# A minibinder for ribosomal protein uS11

Target, small ribosomal subunit protein uS11 from Verrucomicrobiota incertae sedis: MVKGKRVERGFCYITLSFNNTIVSFTDLSGNVISWSSSGKCGFRGSKKCTSYAAQLVVKDASKKALSLGLKNVDIRISGPGSGRDSAIKSVYLEGINIISIRDVTGVPFGGCRPKKQRRV

Starting binder, 69 residues: ERDRRIRELISDLRDNMRVIEILIREAERLRDSGDEEDIRLRRRALKSIRNVTRNILRLARELIRELLA

The two are predicted to dock like this:
Amino acid sequence: MVKGKRVERGFCYITLSFNNTIVSFTDLSGNVISWSSSGKCGFRGSKKCTSYAAQLVVKDASKKALSLGLKNVDIRISGPGSGRDSAIKSVYLEGINIISIRDVTGVPFGGCRPKKQRRV
Amino acid sequence: ERDRRIRELISDLRDNMRVIEILIREAERLRDSGDEEDIRLRRRALKSIRNVTRNILRLARELIRELLA
């Protein structure tokens, strides 16, 4: 019995900031199957936080996702826009089909849902 | 509310149309290449264009439904 799971459809989260780029591929349940960042790819400082860094981070993250069979993604992208087109293009260049895109820029800081302030 | 939902649909449509533009430019750049890798990449771009176009149509129908309600 084969227990390996192929992940053919998932999400691609792209977060762009001034001096960091983070790319995560997930399955439809949101479990991360692969990720990378500009720091993980060896970038330092802010000089390569735009188009070039975005390309390399996407390329790095996608290789593991592709080995698991990922073929189709819905993109969730956020952050200042200088590397957005490059990141999107890089997903396509790696052989991943883009199903849709959604800009989630402006999500409240913390990445967490707003919590009730009940702790004293 | 409905006005905020309409704005979100318009924003989503715009983003997906941007992806179509990027993919079309890529398909055009690779149009004349005889390299096998470029031919495969162009074919994938066309496949992605079809997928995103279906999503654009779905979003547009949803937007029309909201505007007529």

The site on the target runs from a helix bearing Arg84, Asp85, Ile88, Lys89, Tyr92 and Leu93, through a loop from Gly95 to Ser100, into a strand from Ile101 to Asp103. The binder meets it with two helices. Nothing here comes from an assay: all structures and effects on binding are model predictions. Each round makes one mutation in the best design so far and is compared with that design.

## Round 1: L30R

Leu30, in the binder's first helix, only grazes the target's Tyr92. Replacing it with arginine is predicted to strengthen binding greatly, and L30R is carried forward. Arg30 brushes Tyr92 and Leu93, too lightly to explain the gain. A long, charged side chain may simply suit this edge of the interface better than a hydrophobic one.

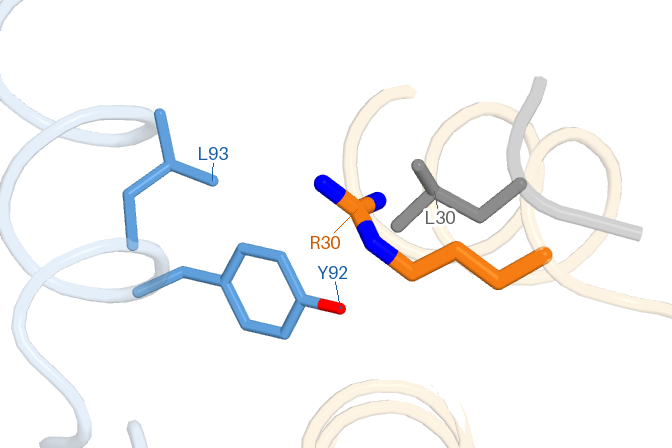
L30R beside the target's Tyr92 and Leu93, with the old side chain in gray, the new one in orange and target residues in blue. Each close-up shows one of several predicted models, with close polar atoms joined by dashes; the text goes by what most predictions agree on, which may be fewer bonds.

## Round 2: N55H

Asn55, in the binder's second helix, rests against the target's Ser100. For N55H, predicted binding is higher, and the mutation is kept. His55 has the same partner, and its ring may cover the serine more fully while remaining polar.

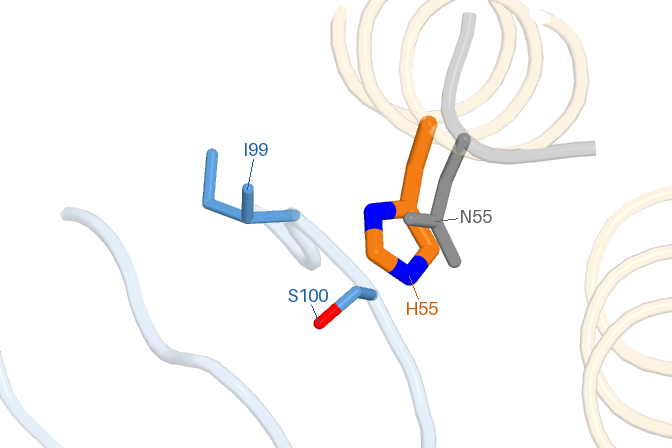
N55H with the target's Ile99 and Ser100.

## Round 3: V52A

The binder's Val52 sits against Ile98 in the target's loop. V52A seems, in the model, to hurt binding badly, so valine stays. Ala52 loses Ile98 and only skims Ile99. A single methyl group probably cannot fill the hydrophobic space that valine occupies.

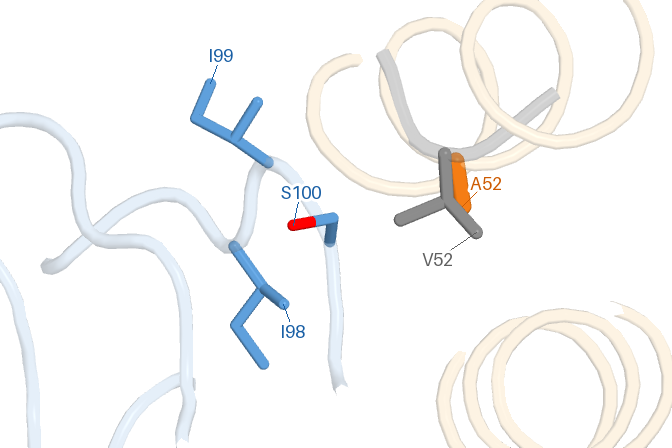
V52A with the target's Ile98, Ile99 and Ser100.

## Round 4: N16H

The binder's Asn16 lies against the target's Ile101 and hydrogen-bonds to its backbone. The computed verdict on N16H is strongly unfavorable, and it is dropped. His16 keeps both interactions and also reaches Ser100, so the contacts alone do not explain the loss. The ring may fit less comfortably against the strand than an amide does.

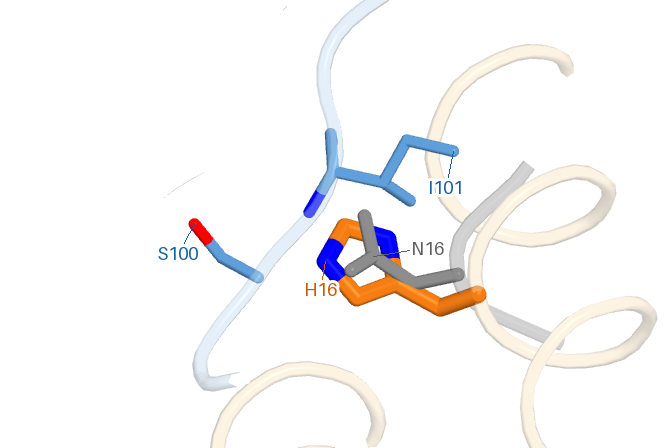
N16H with the target's Ser100 and Ile101.

## Round 5: N51V

The binder's Asn51 leans on the target's Ile99. Valine here leaves predicted binding about as it is, and is not adopted. Val51 still meets Ile99. Elsewhere, the binder's Arg44 gains hydrogen bonds to the backbone of the target's Tyr92 and Ile96, while Val52 loses its contact with Ile98. These shifts may offset each other.

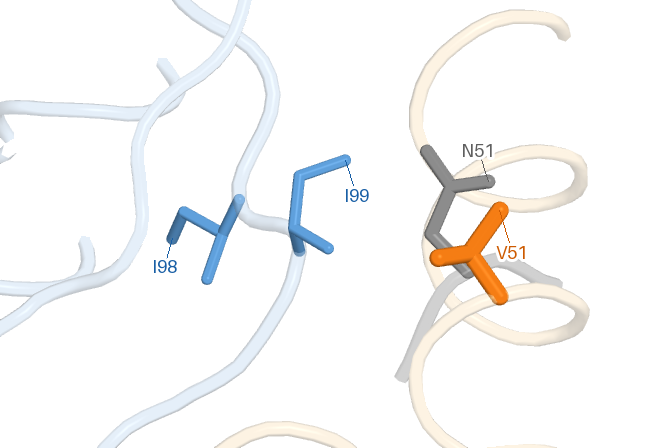
N51V with the target's Ile98 and Ile99.

## Round 6: L41W

The binder's Leu41 nestles against the target's Tyr92 and Leu93, and its backbone hydrogen-bonds to Tyr92. For L41W, modelled binding is much lower, so leucine stays. Trp41 touches both residues but loses the hydrogen bond, although the binder's Arg44 gains one to the Tyr92 backbone. The bulky indole probably disturbs the close fit around the tyrosine.

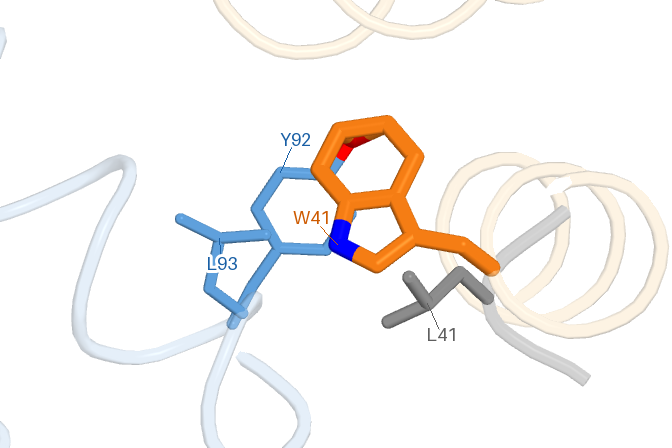
L41W with the target's Tyr92 and Leu93.

## Round 7: R30Q

In the best design so far, the binder's Arg30 makes only glancing contact with the target's Leu93. R30Q appears to hurt predicted binding and is set aside. Gln30 forms a hydrogen bond to the target's Tyr92, which evidently does not make up for losing arginine's length or charge.

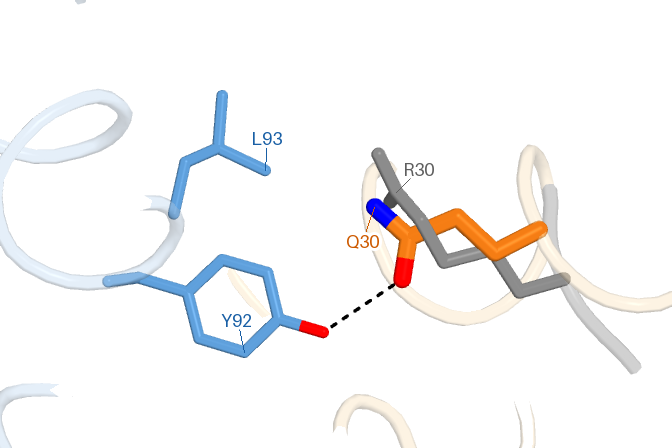
R30Q with the target's Tyr92 and Leu93.

## Round 8: A45V

The binder's Ala45 sits against the target's Tyr92. For A45V, the predicted verdict is strongly unfavorable, and alanine is retained. The model cannot place this variant on the target with confidence, so its contacts are unknown. The likely problem is too little room for a branched side chain next to the tyrosine ring.

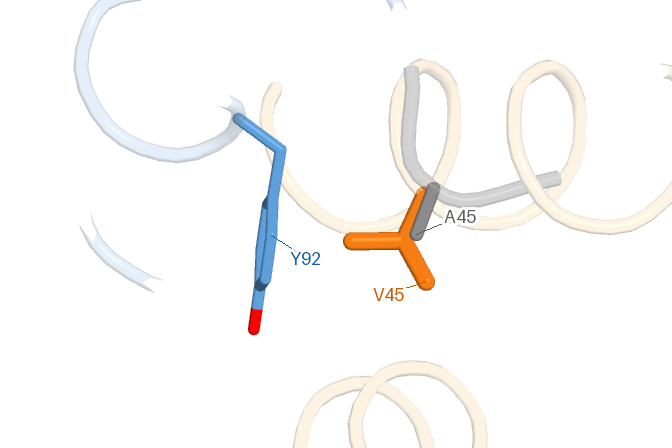
A45V with the target's Tyr92.

## Round 9: R42A

The binder's Arg42 has only a faint contact with the target's Tyr92. Trimming it to alanine leaves computed binding essentially unchanged, and the best design so far stands. Ala42 is just as marginal to Tyr92, which suggests that the long side chain contributes little to the interface.

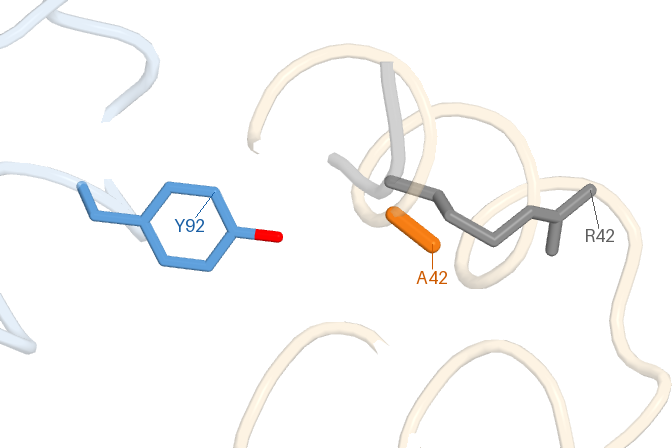
R42A with the target's Tyr92.

## Round 10: R30D

The binder's Arg30, lightly touching the target's Leu93, now becomes aspartate. Predicted binding is lower, and Arg30 stays. Asp30 makes no lasting contact with the target. Arginine thus outranks leucine, glutamine and aspartate, perhaps through reach or positive charge, though no specific interaction accounts for it.

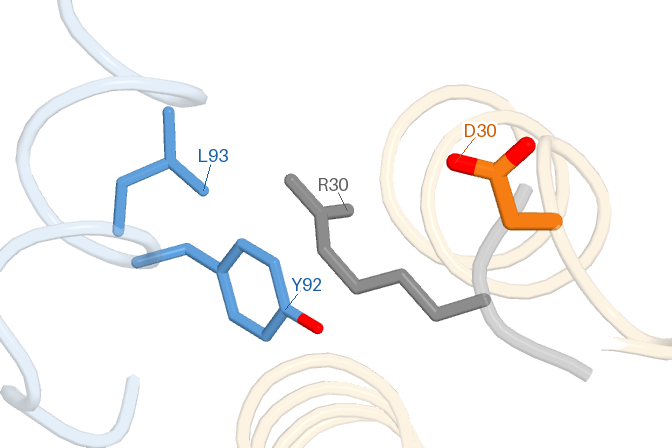
R30D with the target's Tyr92 and Leu93.

## Round 11: N51L

The binder's Asn51, in contact with the target's Ile99, is changed to leucine. N51L looks binding-neutral in the model and is not taken up. Leu51 keeps that contact, and the binder's Val52 now meets Ile99 too. As with valine, extra hydrophobicity brings no clear benefit, possibly because the position is partly exposed to water.

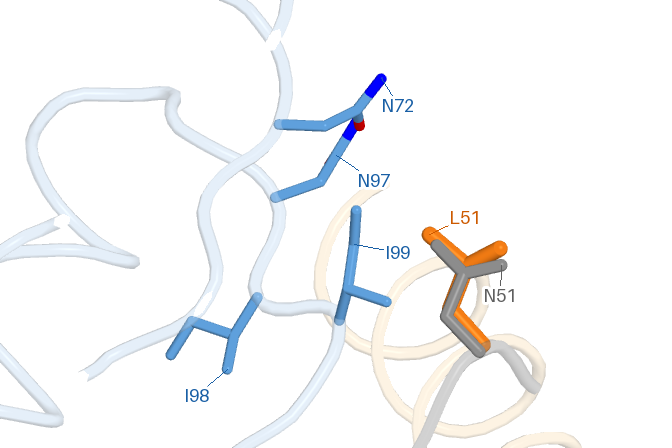
N51L with the target's Asn97, Ile98 and Ile99.

## Round 12: N16S

The binder's Asn16, which touches the target's Ile101 and bonds to its backbone, is shortened to serine. The modelled verdict is strongly unfavorable, and N16S is discarded. No reliable bound arrangement emerges. Serine may be too short to reach the backbone, and with histidine also faring poorly, the position seems to need asparagine's particular size and geometry.

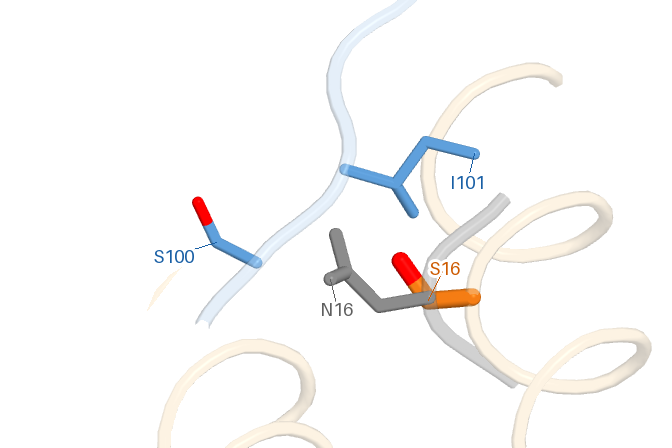
N16S with the target's Ser100 and Ile101.

## Round 13: D15R

In the best design so far, the binder's Asp15 forms a salt bridge with the target's Arg84 but also lies near the like-charged Asp103. D15R is predicted to weaken binding sharply, so aspartate stays. Arg15 reverses the pattern, pairing with Asp103 and sitting close to Arg84. The binder's Ile22 also loses the target's Ile88, while Arg44 gains a hydrogen bond to the Gly95 backbone. Pairing with Arg84 appears to be the more valuable option.

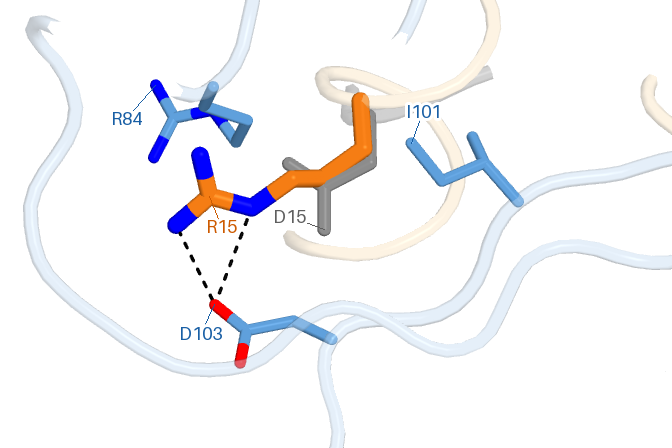
D15R with the target's Arg84, Ile101 and Asp103.

## Round 14: L41Y

The binder's Leu41, which contacts the target's Tyr92 and Leu93 and bonds to Tyr92 through its backbone, becomes tyrosine. Computed binding is lower, and Leu41 remains. Tyr41 keeps that hydrogen bond and adds one to the Leu93 backbone, and the binder's Arg44 gains one to the Tyr92 backbone. However, leucine's packing is gone, and the binder's Val19 loses the target's Ile88. Both aromatics probably fit this spot less well than a compact aliphatic side chain.

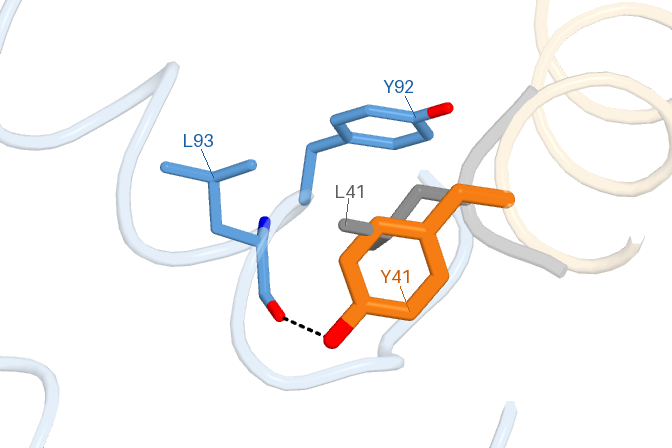
L41Y with the target's Tyr92 and Leu93.

## Round 15: R44L

The binder's Arg44 lies against Gly95 in the target's loop. R44L seems to help predicted binding and joins L30R and N55H in the best design so far. Leu44 spreads across Tyr92, Gly95, Ile96 and Asn97. The binder's Ser48 now hydrogen-bonds to Asn97 through both backbone and side chain, and Asn51 bonds to it too. Leucine probably fills the corner where the target's helix meets its loop, letting these polar partners line up.

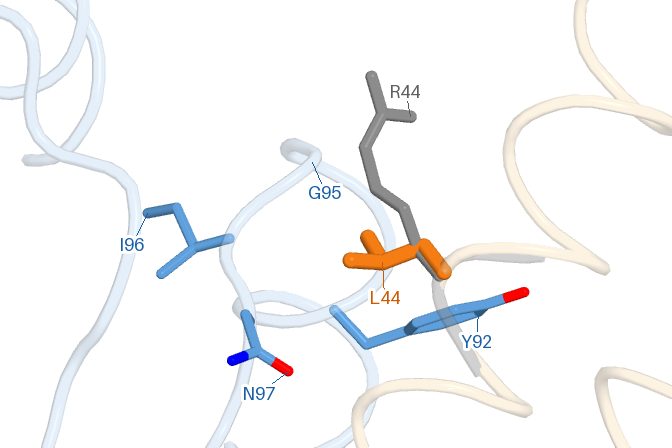
R44L with the target's Tyr92, Gly95, Ile96 and Asn97.

## Round 16: L23P

The binder's Leu23 presses against the target's Tyr92. The predicted verdict on L23P is strongly unfavorable, and it is not kept. The model finds no dependable way to seat this variant. Proline lacks the backbone NH that a helix relies on, so it probably distorts the first helix as well as removing leucine's contact.

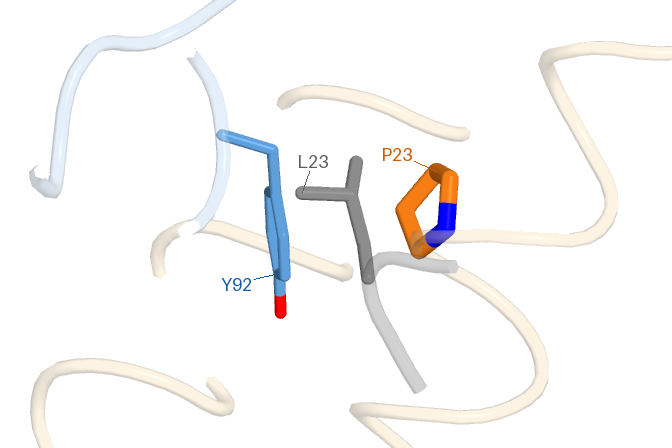
L23P with the target's Tyr92.

## Round 17: E26I

The binder's Glu26 lies along the target's Lys89 and Tyr92. Isoleucine here weakens modelled binding greatly, so glutamate stays. Ile26 touches the same residues, which points to chemistry as the cause. Glu26 forms a salt bridge with Lys89 in the starting design, and its negative charge may still matter even when that bridge is not seen.

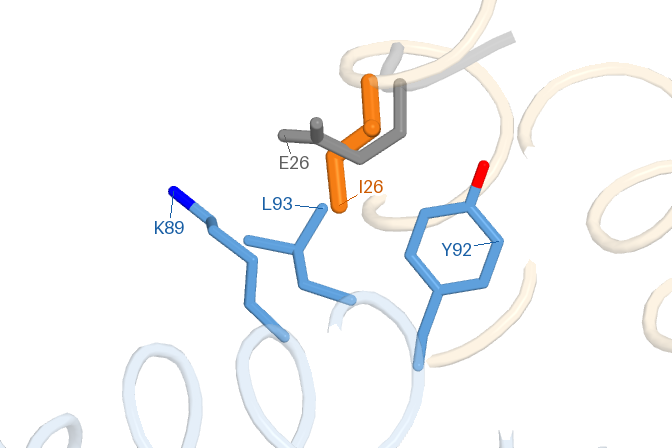
E26I with the target's Lys89, Tyr92 and Leu93.

## Round 18: L44I

The binder's Leu44 contacts the target's Tyr92, Gly95, Ile96 and Asn97. For L44I, predicted binding is steady, and leucine is retained. Ile44 loses Ile96 but keeps the others, while the binder's Ser48 gains packing against Ile98. Either aliphatic shape seems able to fill this corner.

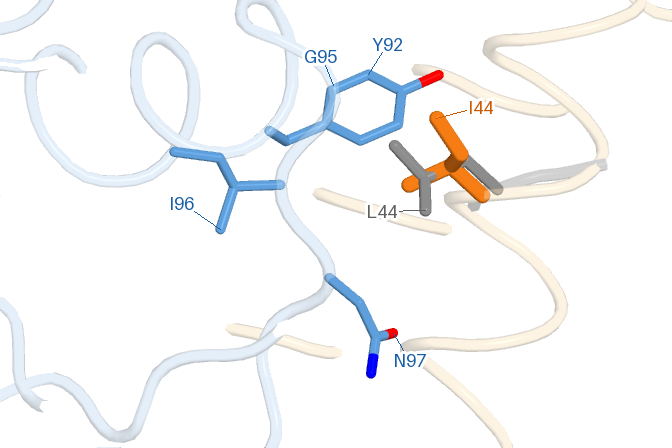
L44I with the target's Tyr92, Gly95, Ile96 and Asn97.

## The resulting design

The best design overall carries L30R, N55H and R44L: ERDRRIRELISDLRDNMRVIEILIREAERRRDSGDEEDIRLRRLALKSIRNVTRHILRLARELIRELLA

It is predicted to bind far better than the starting binder, and its interface is modelled with confidence.

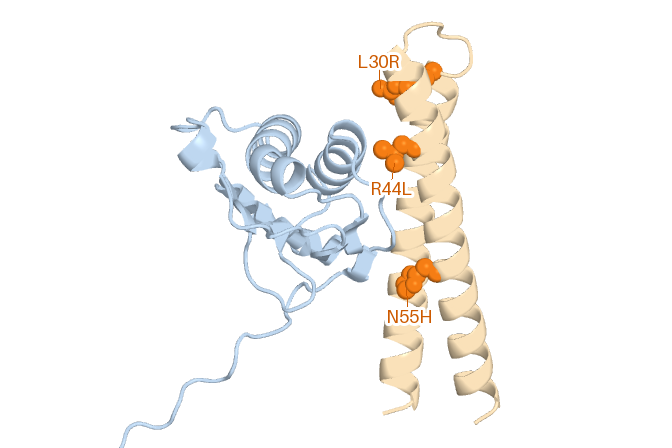
The whole final complex, with the target in pale blue, the binder in pale orange and the side chains that differ from the start as orange spheres.

## What this target wants

The predictions favor a close, mostly aliphatic fit around the target's Tyr92, supplied by the binder's Leu23, Leu41, a small Ala45, and leucine or isoleucine at 44. Along the target's loop, they favor Val52 against Ile98 and histidine at 55 against Ser100. The binder's Val19 and Ile22 cover Ile88 in the final model, and Ser48 bonds to Asn97 and the Ile98 backbone, though none of these three is varied.

Among polar positions, the predictions favor the binder's Asn16 against the Ile101 backbone, Asp15 opposite Arg84 and Glu26 beside Lys89. The binder's Arg18, also unvaried, pairs with Asp85. Arginine is preferred at 30 for reasons the contacts leave unclear. Positions 42 and 51 tolerate the substitutions tried, although those come before Asn51 gains its bond to Asn97.

The predictions argue against aromatics at 41, more bulk at 45, less bulk at 52, proline at 23, histidine or serine at 16, and loss of the acidic side chains at 15 and 26. They reward fit and suitable charge more consistently than added hydrogen bonds.